# An antibody Fv against glutaredoxin

The target is glutaredoxin from Gammaproteobacteria.

Target sequence: MPKVIIYSKAHCPYCDMAKEFFTEKNISFEEIRIDLDADKRDEMLRLSNNRRTVPQIFINGQSIGGYDDLIALSKSGKLNELLQ

Starting heavy (HC) and light (LC) variable domains, each numbered sequentially: VH: EVQLVESGGGLVQPGGSLRLSCEASEIEFSLFLMNWVRQAPGKGLEWVSIIWGNGKTYYADSVKGRFTISRDNSKNTMYLQMNSLRAEDTAVYYCARLTSEGGLKFWGQGTLVTVSS VL: QSVLTQPPSVSAAPGQKVTISCSGSSSISEDAGFSWYQQLPGTAPKLLIYDNDKRPSGIPDRFSGSKSGTSATLGITGLQTGDEADYYCGTGLDSGGVTVFGGGTKLTVL

Folding the sequences together gives this model.
């Protein structure tokens, strides 16, 4: 079972679309709200190498980037390799 | 490369209607947030409307109730239905895509709408 | 009303540096990401800067962006006559991905 973590905030369209992406694939994920916990925003920045925008997506501990990066990995077929 | 092409502009009388289209290549509209932005002659840029990948829509107050943004995913096309047109709606209308890191990166060439008696 | 305020015009000589300011109202989040657009005469806008200080591929490093609080600045060094254009700042409001634009600044290269 892949471990998927999505850093997000309220009123974030691409956050909602990232969550829908995994839901449609029947892949569970943990959502971490950076607008509810400043420590989690600092954690996201550290783990993503200072990418400040949401969503930030991690699969099995590996930073894959934001929504645009997720879609690019999906189109290339490399996403399936990460989801092992 | 991503290309956006608007069409459907023209001359229309006040109170009339017009439907604009935006077609895309190399991008699936259903996966991204797509915008209409307009620019009246000699004026600045004005955001008009956005449609999310899941179909949620938002509008500028100046057009709310008169304009409707929609999408046909099978044709990879976005529309702006403009009703009850006014002289102040005269503008070049652009479609543009918002990226997840911010900013409108991809723009069409624009289509001119002229509302005049 | 006006959420982002820009000077209506700026000018400088070829080879010089210019800055264009963008002042945000109190409705702008301190975490807002600012973008800058160049519009050459008769063309569509082109993204120059996103997320305050990042350049898309193909934008030369003589274009720079910065942010202080709810205000943003575009810097252009080594001015060329081809830089003569209208420049717009933009930012997202935290409601549905809405973009708001400044009123634009006409840059004249004299």

All structures and binding effects here are computed predictions, not experimental findings.

## HC CDR3 and LC CDR2

Engagement of the target by the HC E28->G + HC S100->R candidate is predicted to wane sharply from that of the starting design, the first reference. In the reference, HC S100 lies against target Y14 and Y67 and hydrogen-bonds to target D68, while HC E28 only grazes target K75. The candidate cannot be placed reliably. Arginine could complement D68 but may be too large for this site, although the glycine could also contribute.

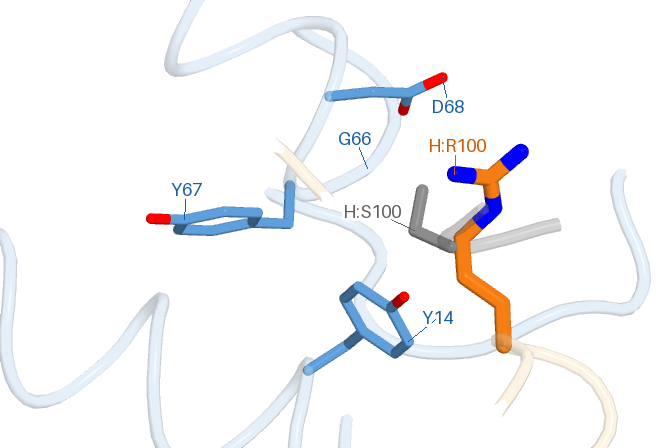
HC S100->R beside target Y14, G66, Y67 and D68, with the old side chain gray, the new one orange and target residues blue. Dashes in these pictures mark polar contacts in a single prediction; the discussion ignores those that don't recur across predictions.

Through HC T99->A + LC G96->A the binder is modified, and its predicted affinity rises. Both positions stay marginal, HC 99 near target Y14 and D68 and LC 96 near target P13. Their neighbors gain contacts, HC S100 with target D68 and LC S95 with target H11, so the alanines may help by settling their CDR3 loops. Both are carried into the new reference.

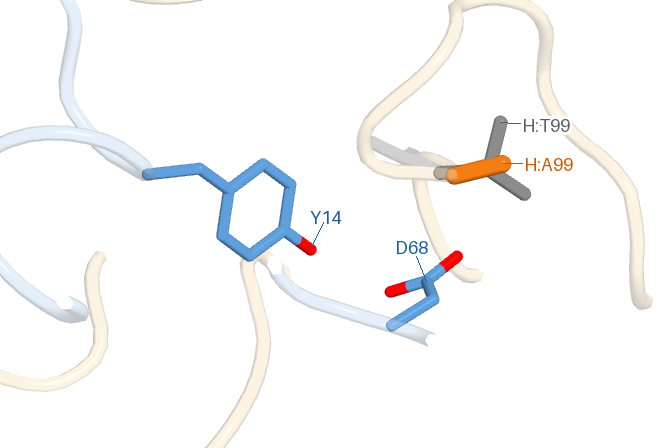
HC T99->A with target Y14 and D68.

LC D51->R + LC A96->H yields a candidate predicted to grip the target far less firmly than the reference. LC D51, in CDR2, forms a salt bridge with target R52. Arginine loses it and, though it reaches target T53, brings a positive charge close to target R51. Hydrogen bonds from HC E101 to target T53 and from LC D31 to target R52 also disappear. LC H96 still only brushes target P13, making the charge reversal the likelier cause.

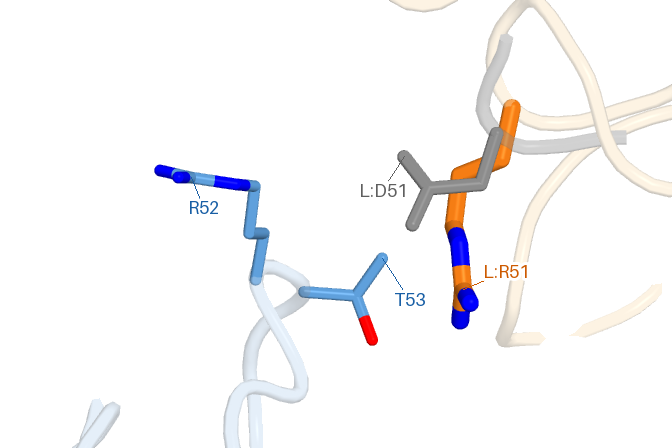
LC D51->R with target R52 and T53.

Frankly, the HC S30->W + HC A99->N candidate looks like a step backward in predicted binding. In CDR1, tryptophan gives up the serine's faint contact with target M17 and finds no lasting partner. HC N99 remains marginal, but HC S100 loses its packing against target D68, and HC E101 its hydrogen bond to target T53. Asparagine may disturb CDR3, though its effect is not isolated.

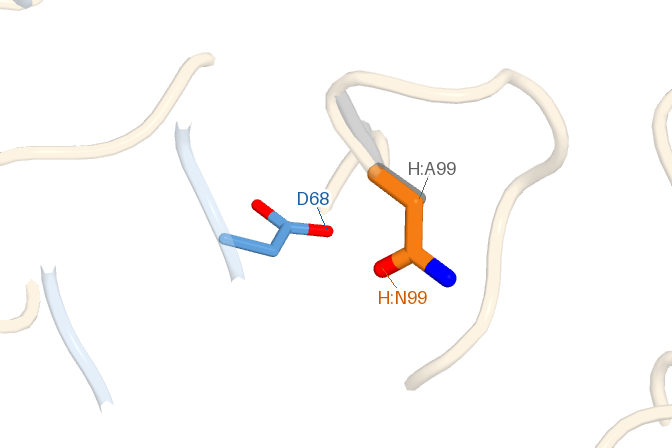
HC A99->N with target D68.

## The CDR1 and CDR2 loops

Consider HC F32->Y + LC G97->A. Relative to the reference, predicted affinity is lowered. HC F32, in CDR1, nestles among target Y14, Y67 and I71, whereas tyrosine keeps only Y67. Its hydroxyl may fit poorly in this largely nonpolar cluster. LC A97 loses a glancing contact with target P13, but a later threonine does the same without evident harm, which points toward the tyrosine.

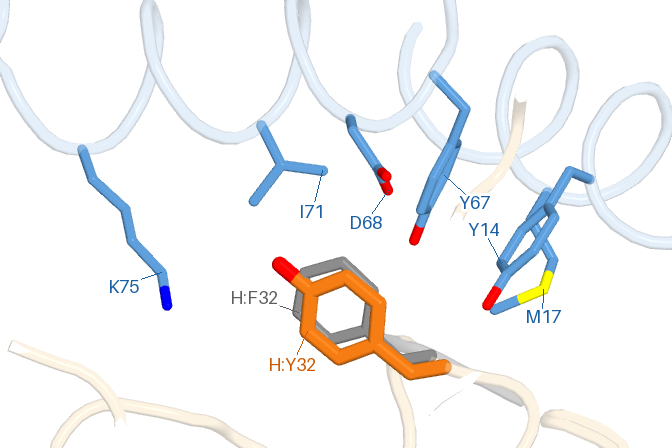
HC F32->Y amid target Y14, M17, Y67, D68, I71 and K75.

Change: HC G53->S + LC G97->T. Predicted effect on the hold on the target: tighter. In CDR2, serine turns glycine's faint contact with target M17 into real packing. LC T97 has no steady partner in this model, and HC E101 gains a hydrogen bond to target Q56. Filling space beside the methionine plausibly helps, as might replacing flexible glycines. The pair joins the reference.

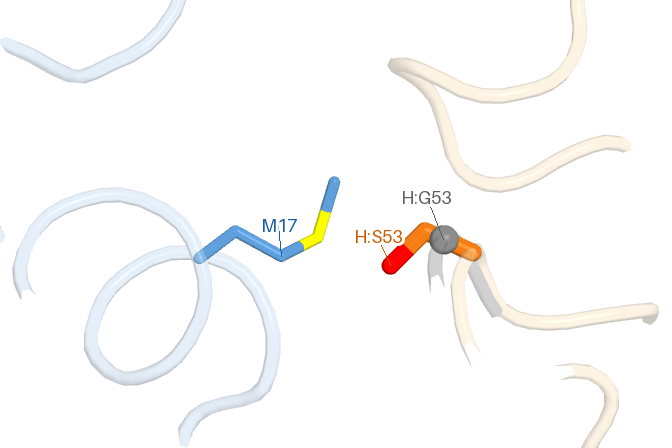
HC G53->S with target M17.

Engagement by the LC K54->E + LC L93->D candidate is predicted to drop steeply. LC K54, in CDR2, just reaches target N50, and the glutamate loses that contact. LC 93, in CDR3, has no stable partner either way. HC E101 loses its packing against target T53, while HC CDR1 gains contacts with target I71 and K75. These shifts do not explain so large a loss.

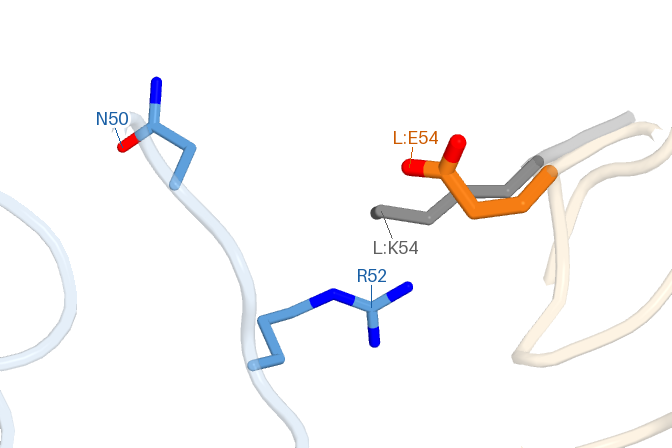
LC K54->E with target N50 and R52.

## Around target Y14 and the arginines

With HC F32->I + HC S100->A + LC D31->S, predicted affinity falls sharply. No dependable binding geometry emerges. The replacements remove the ring lying against target Y14, Y67 and I71, the serine hydroxyl beside target D68, and the LC CDR1 carboxylate that pairs with target R41. LC D31->S later appears without a net penalty, so suspicion rests mainly on the HC replacements.

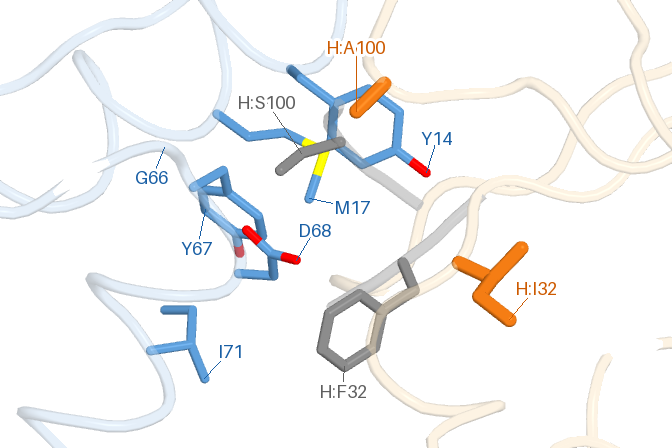
HC S100->A and HC F32->I with target Y14, M17, G66, Y67, D68 and I71.

HC L98->E + HC E101->D + LC K54->E yields a candidate expected to hold the target much less firmly. Its placement is uncertain. In the reference, HC L98 rests against target Y14 and hydrogen-bonds to it through the backbone, while HC E101 pairs with target R51 and bonds to target T53 and Q56. Glutamate puts charge against an aromatic ring, and the shorter aspartate may not reach its partners. LC K54->E has also appeared in a much weaker candidate, so all remain suspects.

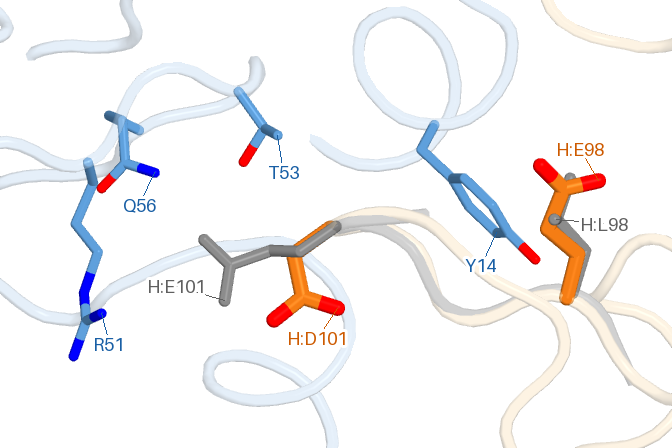
HC E101->D and HC L98->E with target Y14, R51, T53 and Q56.

The HC I27->L + HC L33->R + LC S95->T candidate looks, in prediction, like a long step backward. The model cannot settle on how it binds. In the reference, HC L33 covers target P13 and Y14 and makes a backbone hydrogen bond to Y14. A long, charged arginine seems ill suited to those rings. The other replacements are milder, at HC I27 on the fringe of target K75 and LC S95 against target H11, but cannot be excluded.

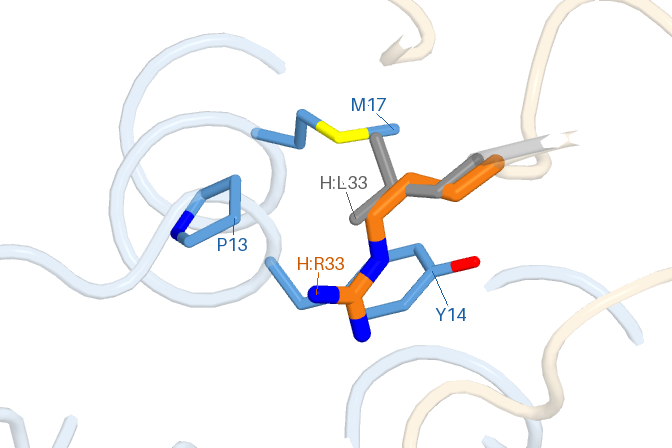
HC L33->R, laid onto the earlier design's pose, with target P13, Y14 and M17.

Take HC L98->I + LC D31->Y. Predicted affinity is greatly lowered against the reference. Isoleucine keeps both the packing and the backbone bond to target Y14, and tyrosine leans on target R41 in place of the salt bridge. HC E28 even gains a salt bridge to target K75. Branching near the CDR3 backbone or bulk at LC 31 may be costly, but the contacts leave the size of the loss unexplained.

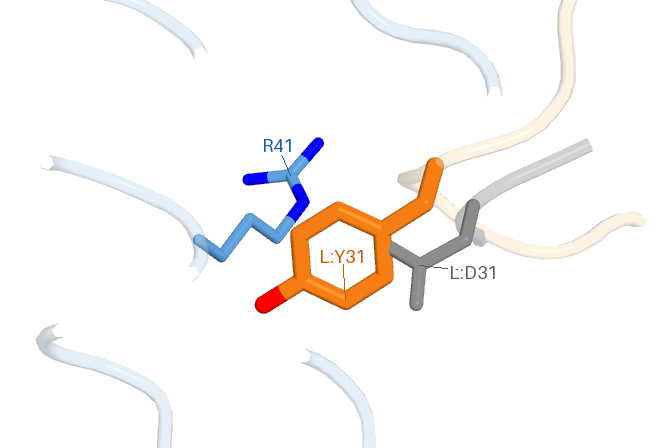
LC D31->Y with target R41.

## HC CDR2 and the flanking charges

Change: HC S53->R + LC D31->S. Predicted effect on the hold: neither tighter nor looser. Arginine keeps the contact with target M17 and adds a salt bridge to target E24, while LC S31 abandons the bridge to target R41. Gain and loss may cancel, or both bridges may matter little. Neither replacement is kept.

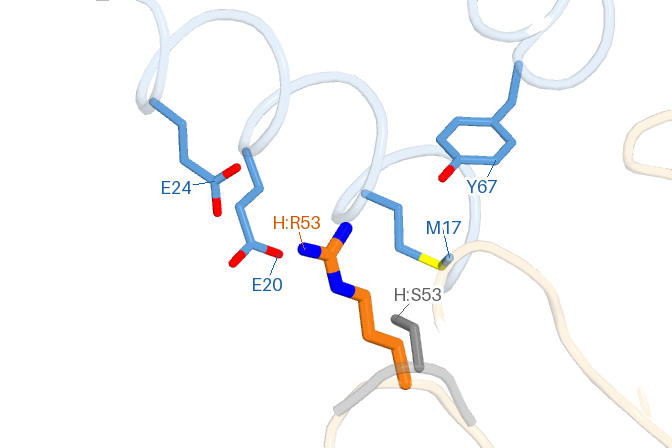
HC S53->R with target M17, E20, E24 and Y67.

Engagement by the HC E28->D + HC F29->I + HC W52->Q candidate is predicted to intensify. HC D28 loses a marginal contact with target K75, and HC 29 has no steady contact before or after. Glutamine lies against target P13 as tryptophan did, so that contact does not need a large ring. HC S100 gains a side-chain hydrogen bond to target D68. This suggests a subtle reseating that no single replacement can claim, and all are carried forward as the reference.

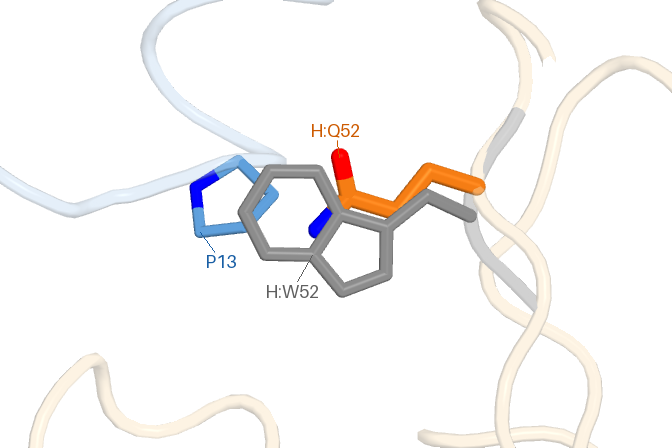
HC W52->Q with target P13.

When HC L31->I + HC E101->K modifies the binder, predicted affinity falls a long way. HC I31 preserves the backbone hydrogen bond to target Y67 and adds contact with target I71. Lysine, however, forfeits the glutamate's salt bridge to target R51 and hydrogen bond to target T53, and only skims target T53 and D69. The charge reversal is the probable cause: pairing with R51 seems to matter more than relieving repulsion from D69.

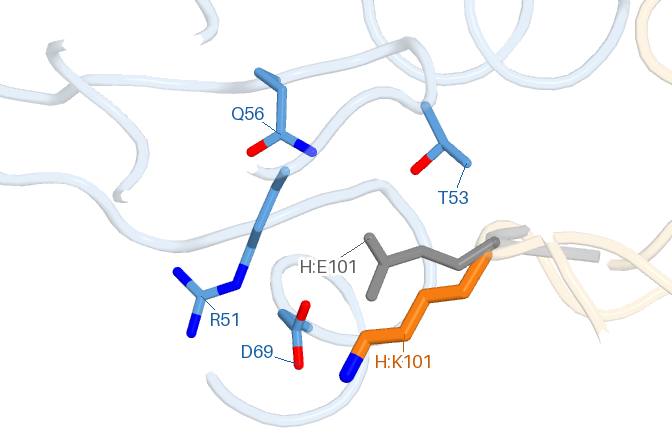
HC E101->K with target R51, T53, Q56 and D69.

HC S53->T + LC A32->I + LC N52->D yields a candidate predicted to grip about as firmly as the reference. Threonine keeps the contact with target M17, and LC I32 loses a slight one with target R52. LC D52, previously marginal, forms a salt bridge to that arginine, as does LC D53, but LC K54 now brings a like charge nearby. Repulsion and the cost of shedding water may offset the new pairs. The reference stands.

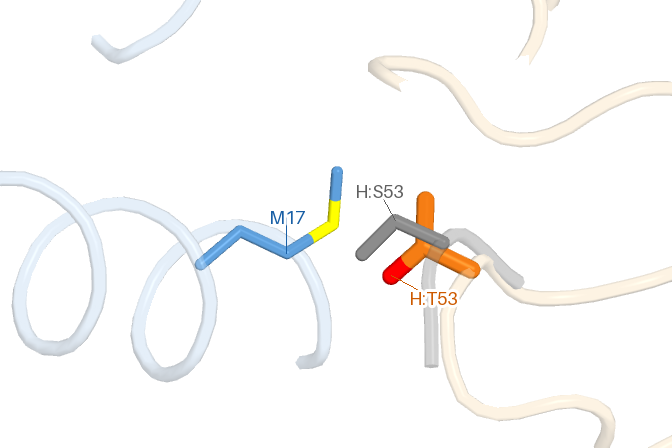
HC S53->T with target M17.

## Target P13, Y14 and D68

Honestly, the HC L33->R + HC L98->I + LC D51->Y candidate looks like a major setback in predicted affinity. No trustworthy complex is obtained. It alters both leucines that meet target Y14 and removes the acid paired with target R52. Each HC replacement has already appeared in a much weaker candidate, always with others, so their shares cannot be separated.

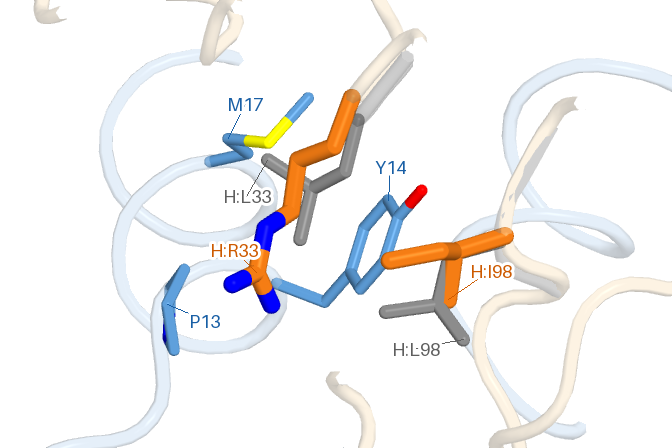
HC L33->R and HC L98->I with target P13, Y14 and M17.

Consider HC Q52->W + HC S100->M. Predicted affinity is far below that of the reference. Methionine still touches target Y14, Y67 and D68, but the hydrogen bonds to D68 vanish. The binder shifts: HC W52 meets target M17 instead of P13, HC F32 leaves both target tyrosines, and HC L31 loses its bond to target Y67. New CDR1 contacts with target I71 and K75 do not compensate. Earlier references accommodate tryptophan, so methionine is the likelier culprit.

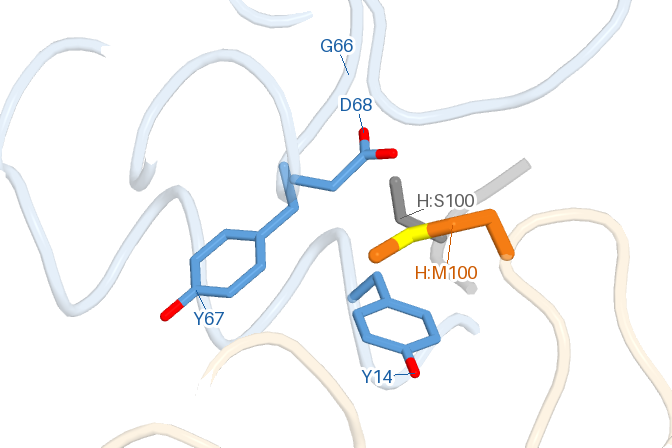
HC S100->M with target Y14, G66, Y67 and D68.

## The interface as a whole

The best design combines HC E28->D + HC F29->I + HC W52->Q + HC G53->S + HC T99->A + LC G96->A + LC G97->T. It is predicted to bind far better than the start, with a confidently modelled interface.

Final sequence: VH: EVQLVESGGGLVQPGGSLRLSCEASEIDISLFLMNWVRQAPGKGLEWVSIIQSNGKTYYADSVKGRFTISRDNSKNTMYLQMNSLRAEDTAVYYCARLASEGGLKFWGQGTLVTVSS VL: QSVLTQPPSVSAAPGQKVTISCSGSSSISEDAGFSWYQQLPGTAPKLLIYDNDKRPSGIPDRFSGSKSGTSATLGITGLQTGDEADYYCGTGLDSATVTVFGGGTKLTVL

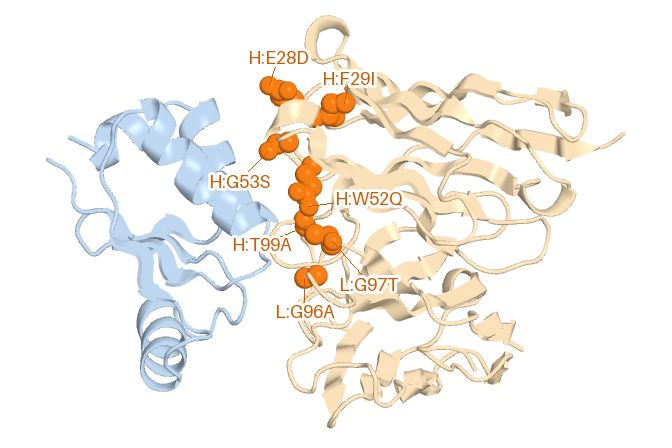
The final complex, with the target pale blue, the binder pale orange and side chains that differ from the start as orange spheres.

The predictions favor nonpolar side chains around target P13, Y14, Y67 and I71: phenylalanine at HC 32 and leucine at HC 33 and HC 98, supported by backbone hydrogen bonds from those leucines and HC L31. Target D68 is best met by a small, hydrogen-bonding serine at HC 100 and a salt bridge from HC R97, which is never varied. Target R51 and R52 call for acids, glutamate at HC 101 and aspartate at LC 51.

Around this core, the predictions favor modest side chains: alanine at HC 99 and LC 96, glutamine at HC 52 and threonine at LC 97 near target P13, and serine at HC 53 against target M17, where threonine and arginine also appear tolerated. Because replacements are always made together, these preferences are inferences.

The predictions argue against positive charge facing target R51 and R52, charge against target P13 and Y14, bulk at HC 100, and even conservative swaps at HC 32 or HC 98. Extra salt bridges to target E24, R52 or K75 come with no net predicted gain, and are a poor trade for any core contact.